# Designing a minibinder against a Helicobacter CoA-binding protein

The target is a CoA-binding protein from Helicobacter, possibly a single domain of it.

Target sequence: MQIQELLKISKNIAIIGLSPLPSKPSFQVASYLQTKGYKIFPIYPRGEEILGEKVYKDLDELQEEMDIFLIFRNGEKCYTITQEILSSFKPKVIWLQLGICNQEAKALAVQKGVMFVQDCCIKIEREKYECKKV

Starting binder sequence: DYYSIREIINLINYIYYLIYRYVRRGDEQRFYIRDLRNATRDFIRRIRRIRSEDERRRLRRKFYRLLLDIIDEVADYVPIPKV

Backbone model:
């Protein structure tokens, strides 16, 4: 499956490490995704609401399946996060943002048949999709 | 696996030091100060209601991990020396 096709068919995006501070890249990317019609599910350890959406303090609190798990956490934490996701969910993709890599997390996702993207900005990829020509 | 109350207090104080030292004055600094204060108050409120030592240990561990997450966020403001 190509990234652009994935972005066309996706609706629910869980965002792990979504900061409530408007100056943070995670907030800015999440806000952009909302303008494109995606429903975001903020995963953040504190607070009640980010970008008008309920904050989920644990993955266990999610009541729905996610198309995309988008991760803005240190690469060193991404293996444990990926294990936790795959223990309870079957997303279309686990997506580590620009500057974030973890080869062990990639290997685990591939072993479970889940697409894995790393070191890649979802906003930039979504913007490519908008470049339509008549 | 367990962290004593003293270790938790030391970590809280260290996070305050990092916030005041490295996070830009203004809305961001105020956010982290309030965030840490609120998380600490919530922990204290919950720990006083729990009588089971096993549950108290689990709450201490969970709070300690939350404090480490705050450190990870604040670490973005700390310059990395390159000499």
């Amino acid at each position: 499956m190509q990234i652009q096709e994935l972005l066309k068919i996706s609706k629910n995006i869980a965002i792990i490490g979504l900061s409530p501070l408007p100056s943070k890249p995670s907030f800015q990317v999440a806000s952009y995704l909302q303008t494109k019609g995606y429903k975001i599910f903020p995963i953040y350890p504190r607070g009640e609401e980010i970008l008008g959406e309920k904050v989920y303090k644990d993955l266990d609190e999610l009541q729905e399946e996610m198309d995309i798990f988008l991760i803005f956490r240190n690469g060193e934490k991404c293996y444990t996060i990926t294990q936790e996701i795959l223990s309870s969910f079957k997303p279309k993709v686990i997506w580590l943002q620009l500057g974030i890599c973890n080869q062990e997390a990639k290997a685990l996702a591939v072993q479970k048949g889940v697409m894995f993207v790393q070191d890649c900005c979802i906003k930039i990829e979504r913007e490519k999709y908008e470049c339509k020509k008549v | 696996d367990y962290y004593s109350i003293r270790e938790i207090i030391n970590l809280i104080n260290y996070i305050y030091y990092l916030i005041y030292r490295y996070v830009r004055r203004g809305d961001e600094q105020r956010f982290y100060i309030r965030d840490l204060r609120n998380a600490t108050r919530d922990f204290i409120r919950r720990i006083r209601r729990i009588r089971s030592e096993d549950e108290r240990r689990r709450l201490r561990r969970k709070f300690y991990r939350l404090l480490l997450d705050i450190i990870d966020e604040v670490a973005d403001y700390v310059p990395i020396p390159k000499v």

All structures and binding outcomes described here are computed predictions rather than measurements.

1. What does Y32V, in the binder's second helix, do to the starting design, our first reference? Result: the candidate is a poorer predicted binder. Valine replaces a large aromatic ring with a small, branched side chain that is less suited to helices. Neither design has a reliable placement on the target, so contacts cannot explain the decline. The mutation is dropped.

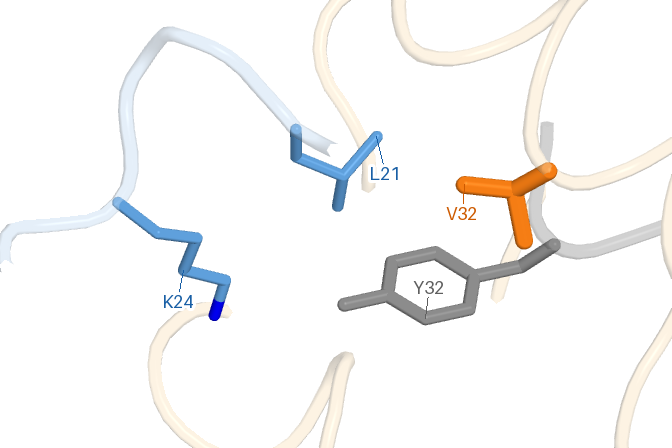
Y32V is shown near target L21 and K24, with the old side chain in gray, the new one in orange and target residues in blue. These views use one predicted model apiece and draw its polar contacts as dashes; the text goes by what most predictions agree on, which may be fewer bonds.

2. How does L66N, in the binder's third helix, compare with the reference? Result: predicted binding is about the same. The reference has no dependable pose in which to read the leucine's role, while in the candidate the polar amide of N66 forms a hydrogen bond with target R46. That bond brings no clear advantage, and leucine stays.

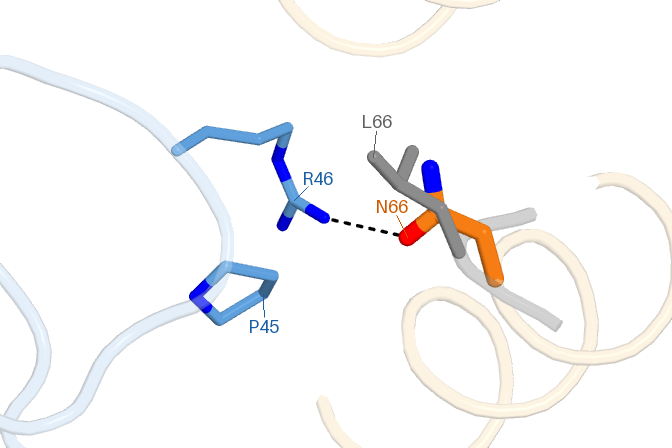
L66N is shown with target P45 and R46.

3. What happens with I70H, one turn further along the third helix? Result: this is a poorer predicted binder. A hydrophobic side chain gives way to a more polar ring. The position may prefer nonpolar bulk, but that is a guess, since the binder's placement is uncertain both before and after. The reference keeps I70.

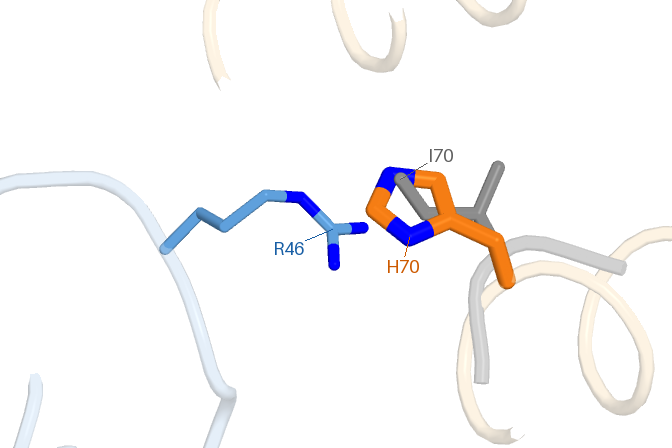
A close-up shows I70H and target R46.

4. What is the effect of E73T, also in the binder's third helix? Result: the mutation makes a poorer predicted binder. Threonine removes a negative charge, shortens the side chain and is less comfortable in a helix. Any of these could matter, and neither model is settled enough to point to a lost contact. E73 is retained.

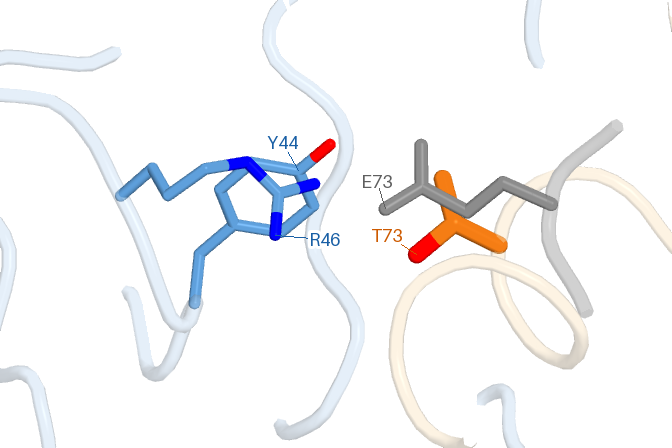
E73T appears alongside target Y44 and R46.

5. Where does A39E, in the binder's second helix, leave the design? Result: it is neither a better nor a poorer predicted binder. Glutamate adds length and negative charge where there was only a methyl group, yet the binder still finds no well-defined position on the target. Alanine remains in the reference.

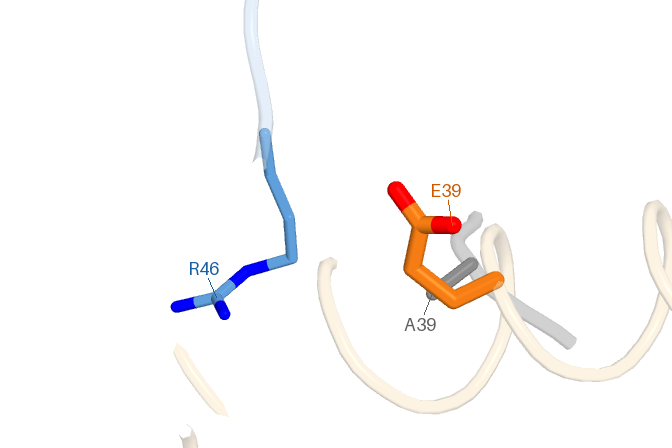
This view shows A39E with target R46.

6. How does the binder respond to E73K? Result: the candidate is a poorer predicted binder than the reference. Again there is no trustworthy pose to inspect. Lysine is long and suits a helix, unlike threonine, yet both do worse than glutamate. Their shared loss of negative charge is a plausible cause, and E73 stays.

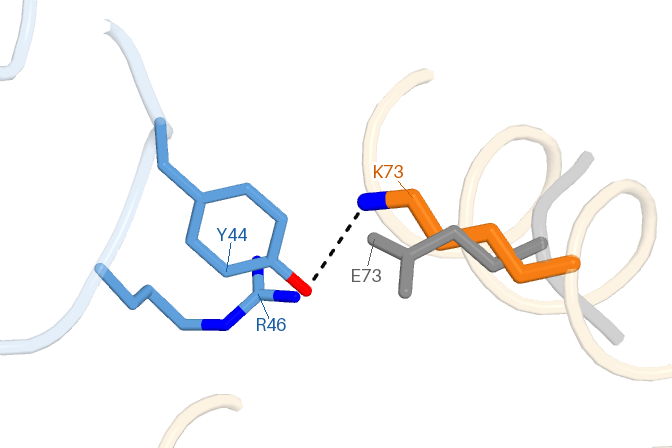
E73K is drawn with target Y44 and R46.

7. What does L66V do in the binder's third helix? Result: there is little change in predicted binding. Valine keeps the position hydrophobic while reducing its size, and the docking remains unresolved. Since asparagine also made little difference, position 66 seems tolerant, at least in this background. The starting design is still the reference.

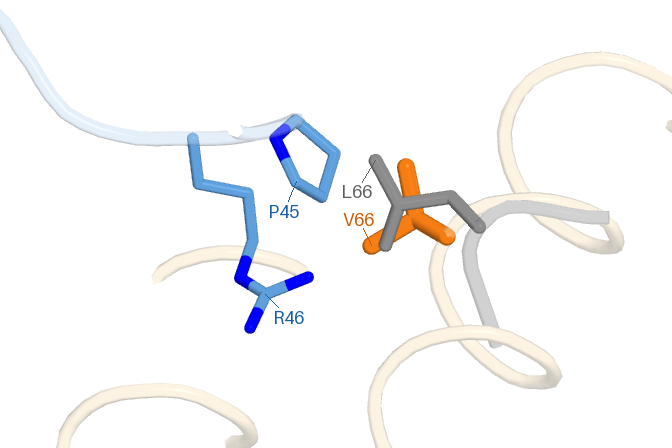
A close-up shows L66V with target P45 and R46.

8. What follows from D69Y, in the binder's third helix? Result: the candidate is a better predicted binder. With aspartate there was no reliable pose, whereas Y69 now rests against target Y44, P45 and R73. A broad aromatic ring suits such neighbours, since it can lie against another ring, a proline and the long side chain of an arginine. It probably supplies an anchor that the short, charged aspartate could not. This candidate becomes the reference.

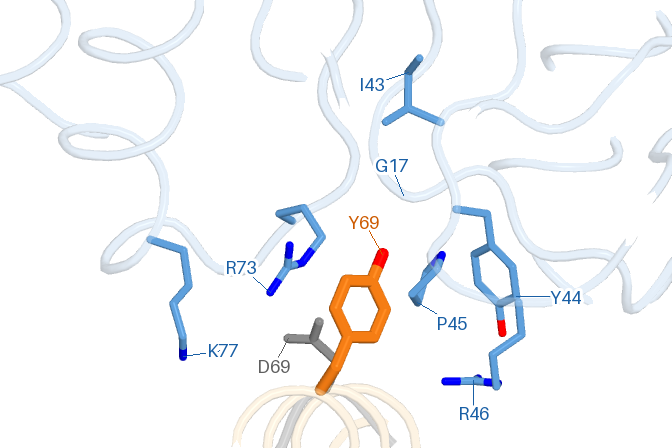
D69Y is shown among target G17, I43, Y44, P45, R46, R73 and K77.

9. How does E28L, in the binder's second helix, fare against the new reference? Result: it is a much poorer predicted binder. In the reference, E28 forms a hydrogen bond with target S23. Leucine has no side-chain oxygen to accept that bond, and the candidate's placement on the target becomes uncertain. This suggests that a polar partner for the serine helps hold the binder in place. The mutation is discarded.

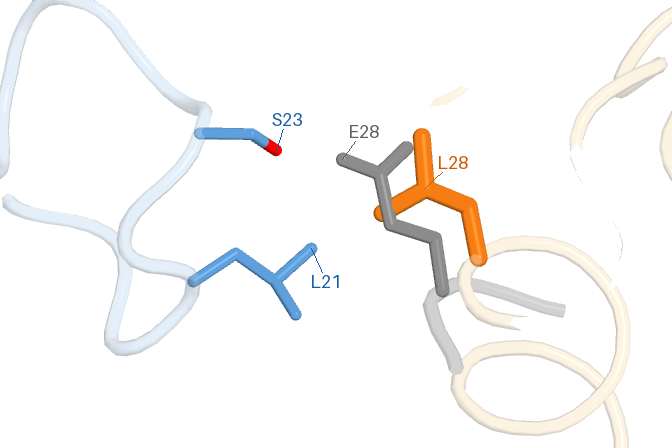
E28L appears with target L21 and S23.

10. What comes of D35E, in the binder's second helix? Result: predicted binding stays roughly level. D35 both lies against target R46 and forms a salt bridge with it, while the longer E35 keeps only the salt bridge. Elsewhere, binder D42 gains a salt bridge with target R46, and binder E73 gains a hydrogen bond to target S19. However, binder I70 loses its packing against target R46, and binder E73 loses its packing and hydrogen bond with target Y44. The gains and losses appear to cancel, and D35 stays.

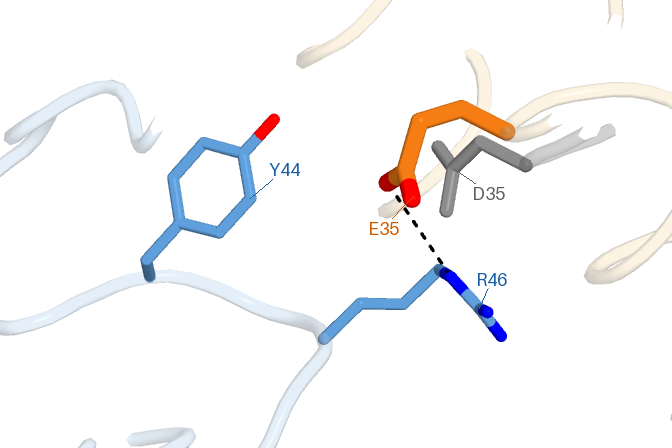
D35E is drawn beside target Y44 and R46.

11. What is the effect of F31I, in the same binder helix? Result: a far poorer predicted binder emerges. The ring of F31 covers target P20 and L21, a nonpolar patch on a loop. With isoleucine, the binder no longer has a dependable pose. Both side chains are hydrophobic, so the patch probably needs the reach or flat face of phenylalanine as well. The reference keeps F31.

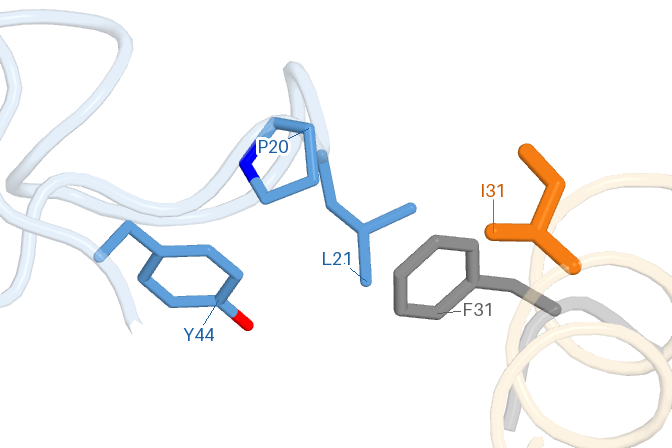
This view shows F31I with target P20, L21 and Y44.

12. How does D72E, in the binder's third helix, compare? Result: this is a better predicted binder. D72 forms salt bridges with target R73 and K77. E72 gives up the link to target K77 but keeps the one to R73, packs against target R73 and N74, and forms a hydrogen bond with the N74 backbone. The charge is unchanged, so the benefit probably comes from the extra methylene letting the side chain fit along this loop. The candidate becomes the reference, carrying D69Y + D72E.

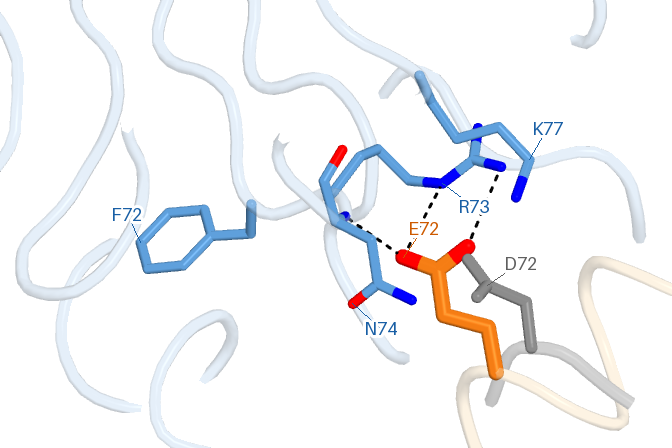
D72E is shown with target F72, R73, N74 and K77.

13. What does D35E do now that the reference contains E72? Result: once again, predicted binding is essentially unchanged. E35 keeps the salt bridge with target R46 but not the packing of D35. Binder Y32 gains a hydrogen bond to target K24, while binder A39 comes to rest against target R46 and binder D42 forms a salt bridge with it. Binder E73 again loses its packing and hydrogen bond with target Y44. Either acid seems able to serve the arginine, and the aspartate is kept.

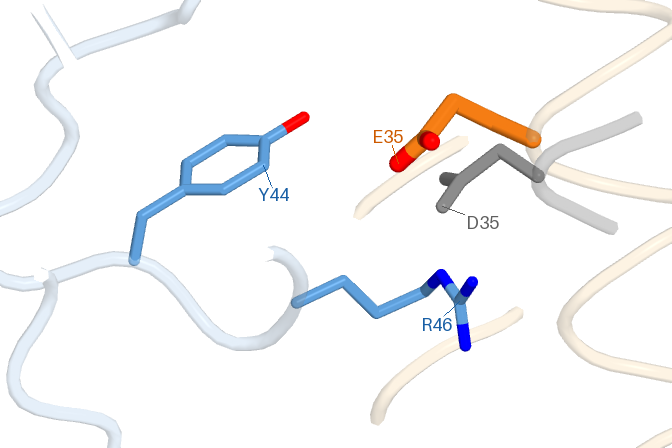
A close-up shows D35E with target Y44 and R46.

14. What happens with E28D, in the binder's second helix? Result: the mutation gives a better predicted binder. In the current reference, E28 touches target L21 and forms a hydrogen bond with target S23. D28 does the same, so the contacts alone do not explain the gain. A shorter acid may lose less freedom of movement in making the bond that leucine could not make at all. E28D joins D69Y + D72E in the reference.

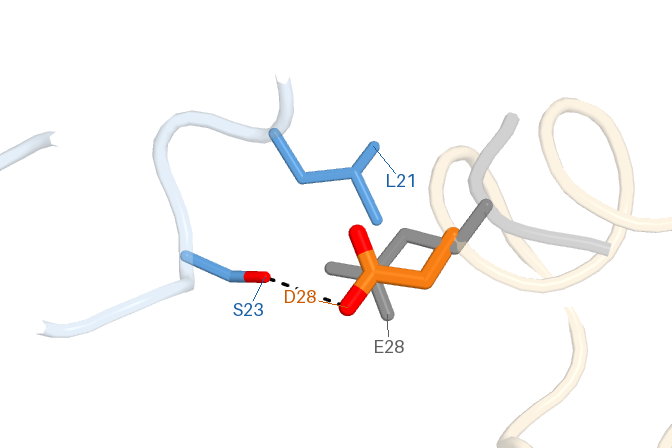
E28D is drawn with target L21 and S23.

15. How does the design respond to Y77R, in the binder's third helix? Result: the candidate is a much poorer predicted binder. Binder Y77 lies against target K24, whereas R77 makes no consistent contact with the target. The neighbouring binder D76 also loses its salt bridge with K24. An aromatic ring can support a lysine's hydrocarbon chain, while arginine removes that ring and brings a like charge, which may disturb both interactions. Tyrosine stays.

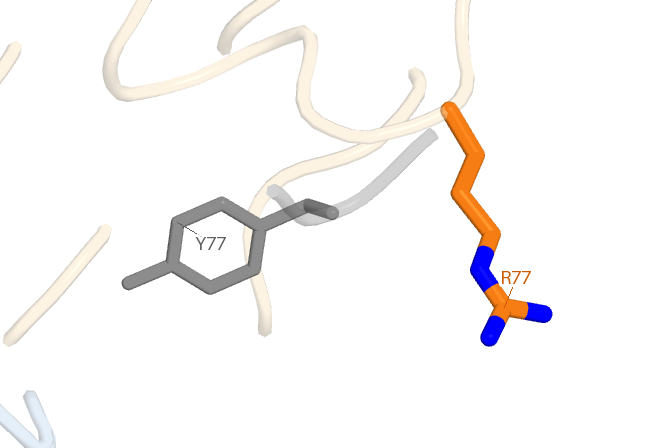
Y77R is shown with the old binder laid onto the new pose, and no target residue is close enough to be drawn.

16. What does Y32A do in the binder's second helix? Result: it makes a far poorer predicted binder. Y32 packs against target L21, next to binder F31, but alanine has no lasting contact with the target. Valine also did worse here, in the starting design. Both outcomes fit the idea that this position needs a large side chain to reach the leucine. The reference keeps Y32.

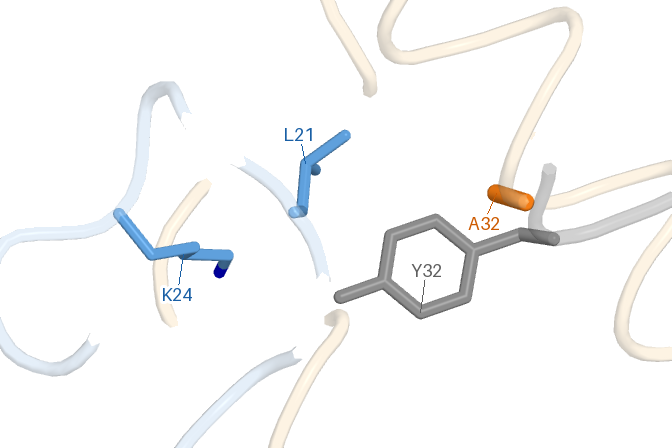
Y32A appears with target L21 and K24.

17. What follows from A39Q, further along that helix? Result: the candidate is a better predicted binder. A39 makes no steady contact in the reference, while the longer Q39 packs against target R46, probably adding useful contact surface. The similarly sized glutamate made little difference earlier, but it was tested in a binder without a settled pose, so that comparison cannot show that neutrality is required. A39Q is carried forward.

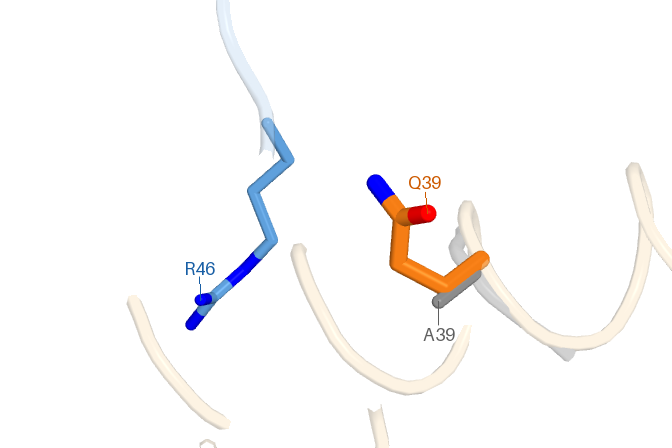
A39Q is shown beside target R46.

The best design overall is this last reference, E28D + A39Q + D69Y + D72E. It is a far better predicted binder than the starting design, and its interface is modelled with confidence.

Final binder sequence: DYYSIREIINLINYIYYLIYRYVRRGDDQRFYIRDLRNQTRDFIRRIRRIRSEDERRRLRRKFYRLLLYIIEEVADYVPIPKV

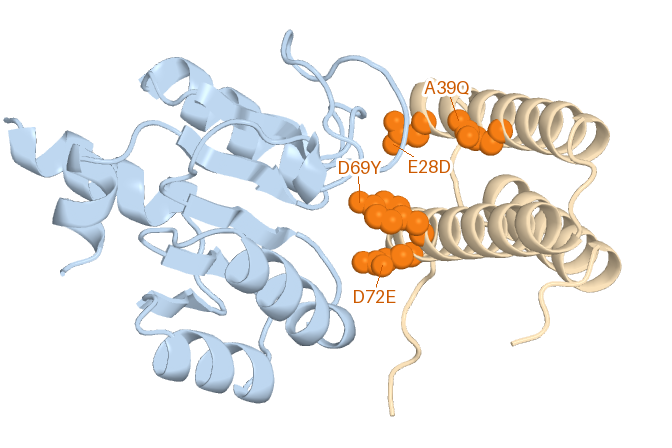
The whole final complex is shown with the target in pale blue, the binder in pale orange and the side chains that differ from the start as orange spheres.

What does this target want from a binder? The predictions favor a surface of aromatic and acidic side chains, presented by the binder's second and third helices to the target's loops. Among the aromatics, binder Y69 meets target Y44, P45 and R73, binder F31 covers target P20 and L21, binder Y32 adds to the packing on L21, and binder Y77 supports target K24.

Around these rings, the predictions favor acids of the appropriate length: a short D28 for target S23, a longer E72 for target R73 and N74, and either aspartate or glutamate at binder position 35 for target R46. Binder E73 forms a salt bridge with target R46, contacts target Y44 and makes a backbone hydrogen bond with target K24. Binder D76 also pairs with K24, though it was never mutated. Binder Q39 and I70 pack against target R46, and binder L66, which tolerated early substitutions, lies against target P45.

The predictions argue against shrinking the binder's rings at 31 and 32, putting leucine in place of the acid at 28, introducing histidine at 70 or threonine at 73, and placing positive charge at 73 or 77, where the binder faces the target's own arginine and lysine. The evidence at 70 and 73 is less secure, because those mutations were tested before the binder had a reliable pose.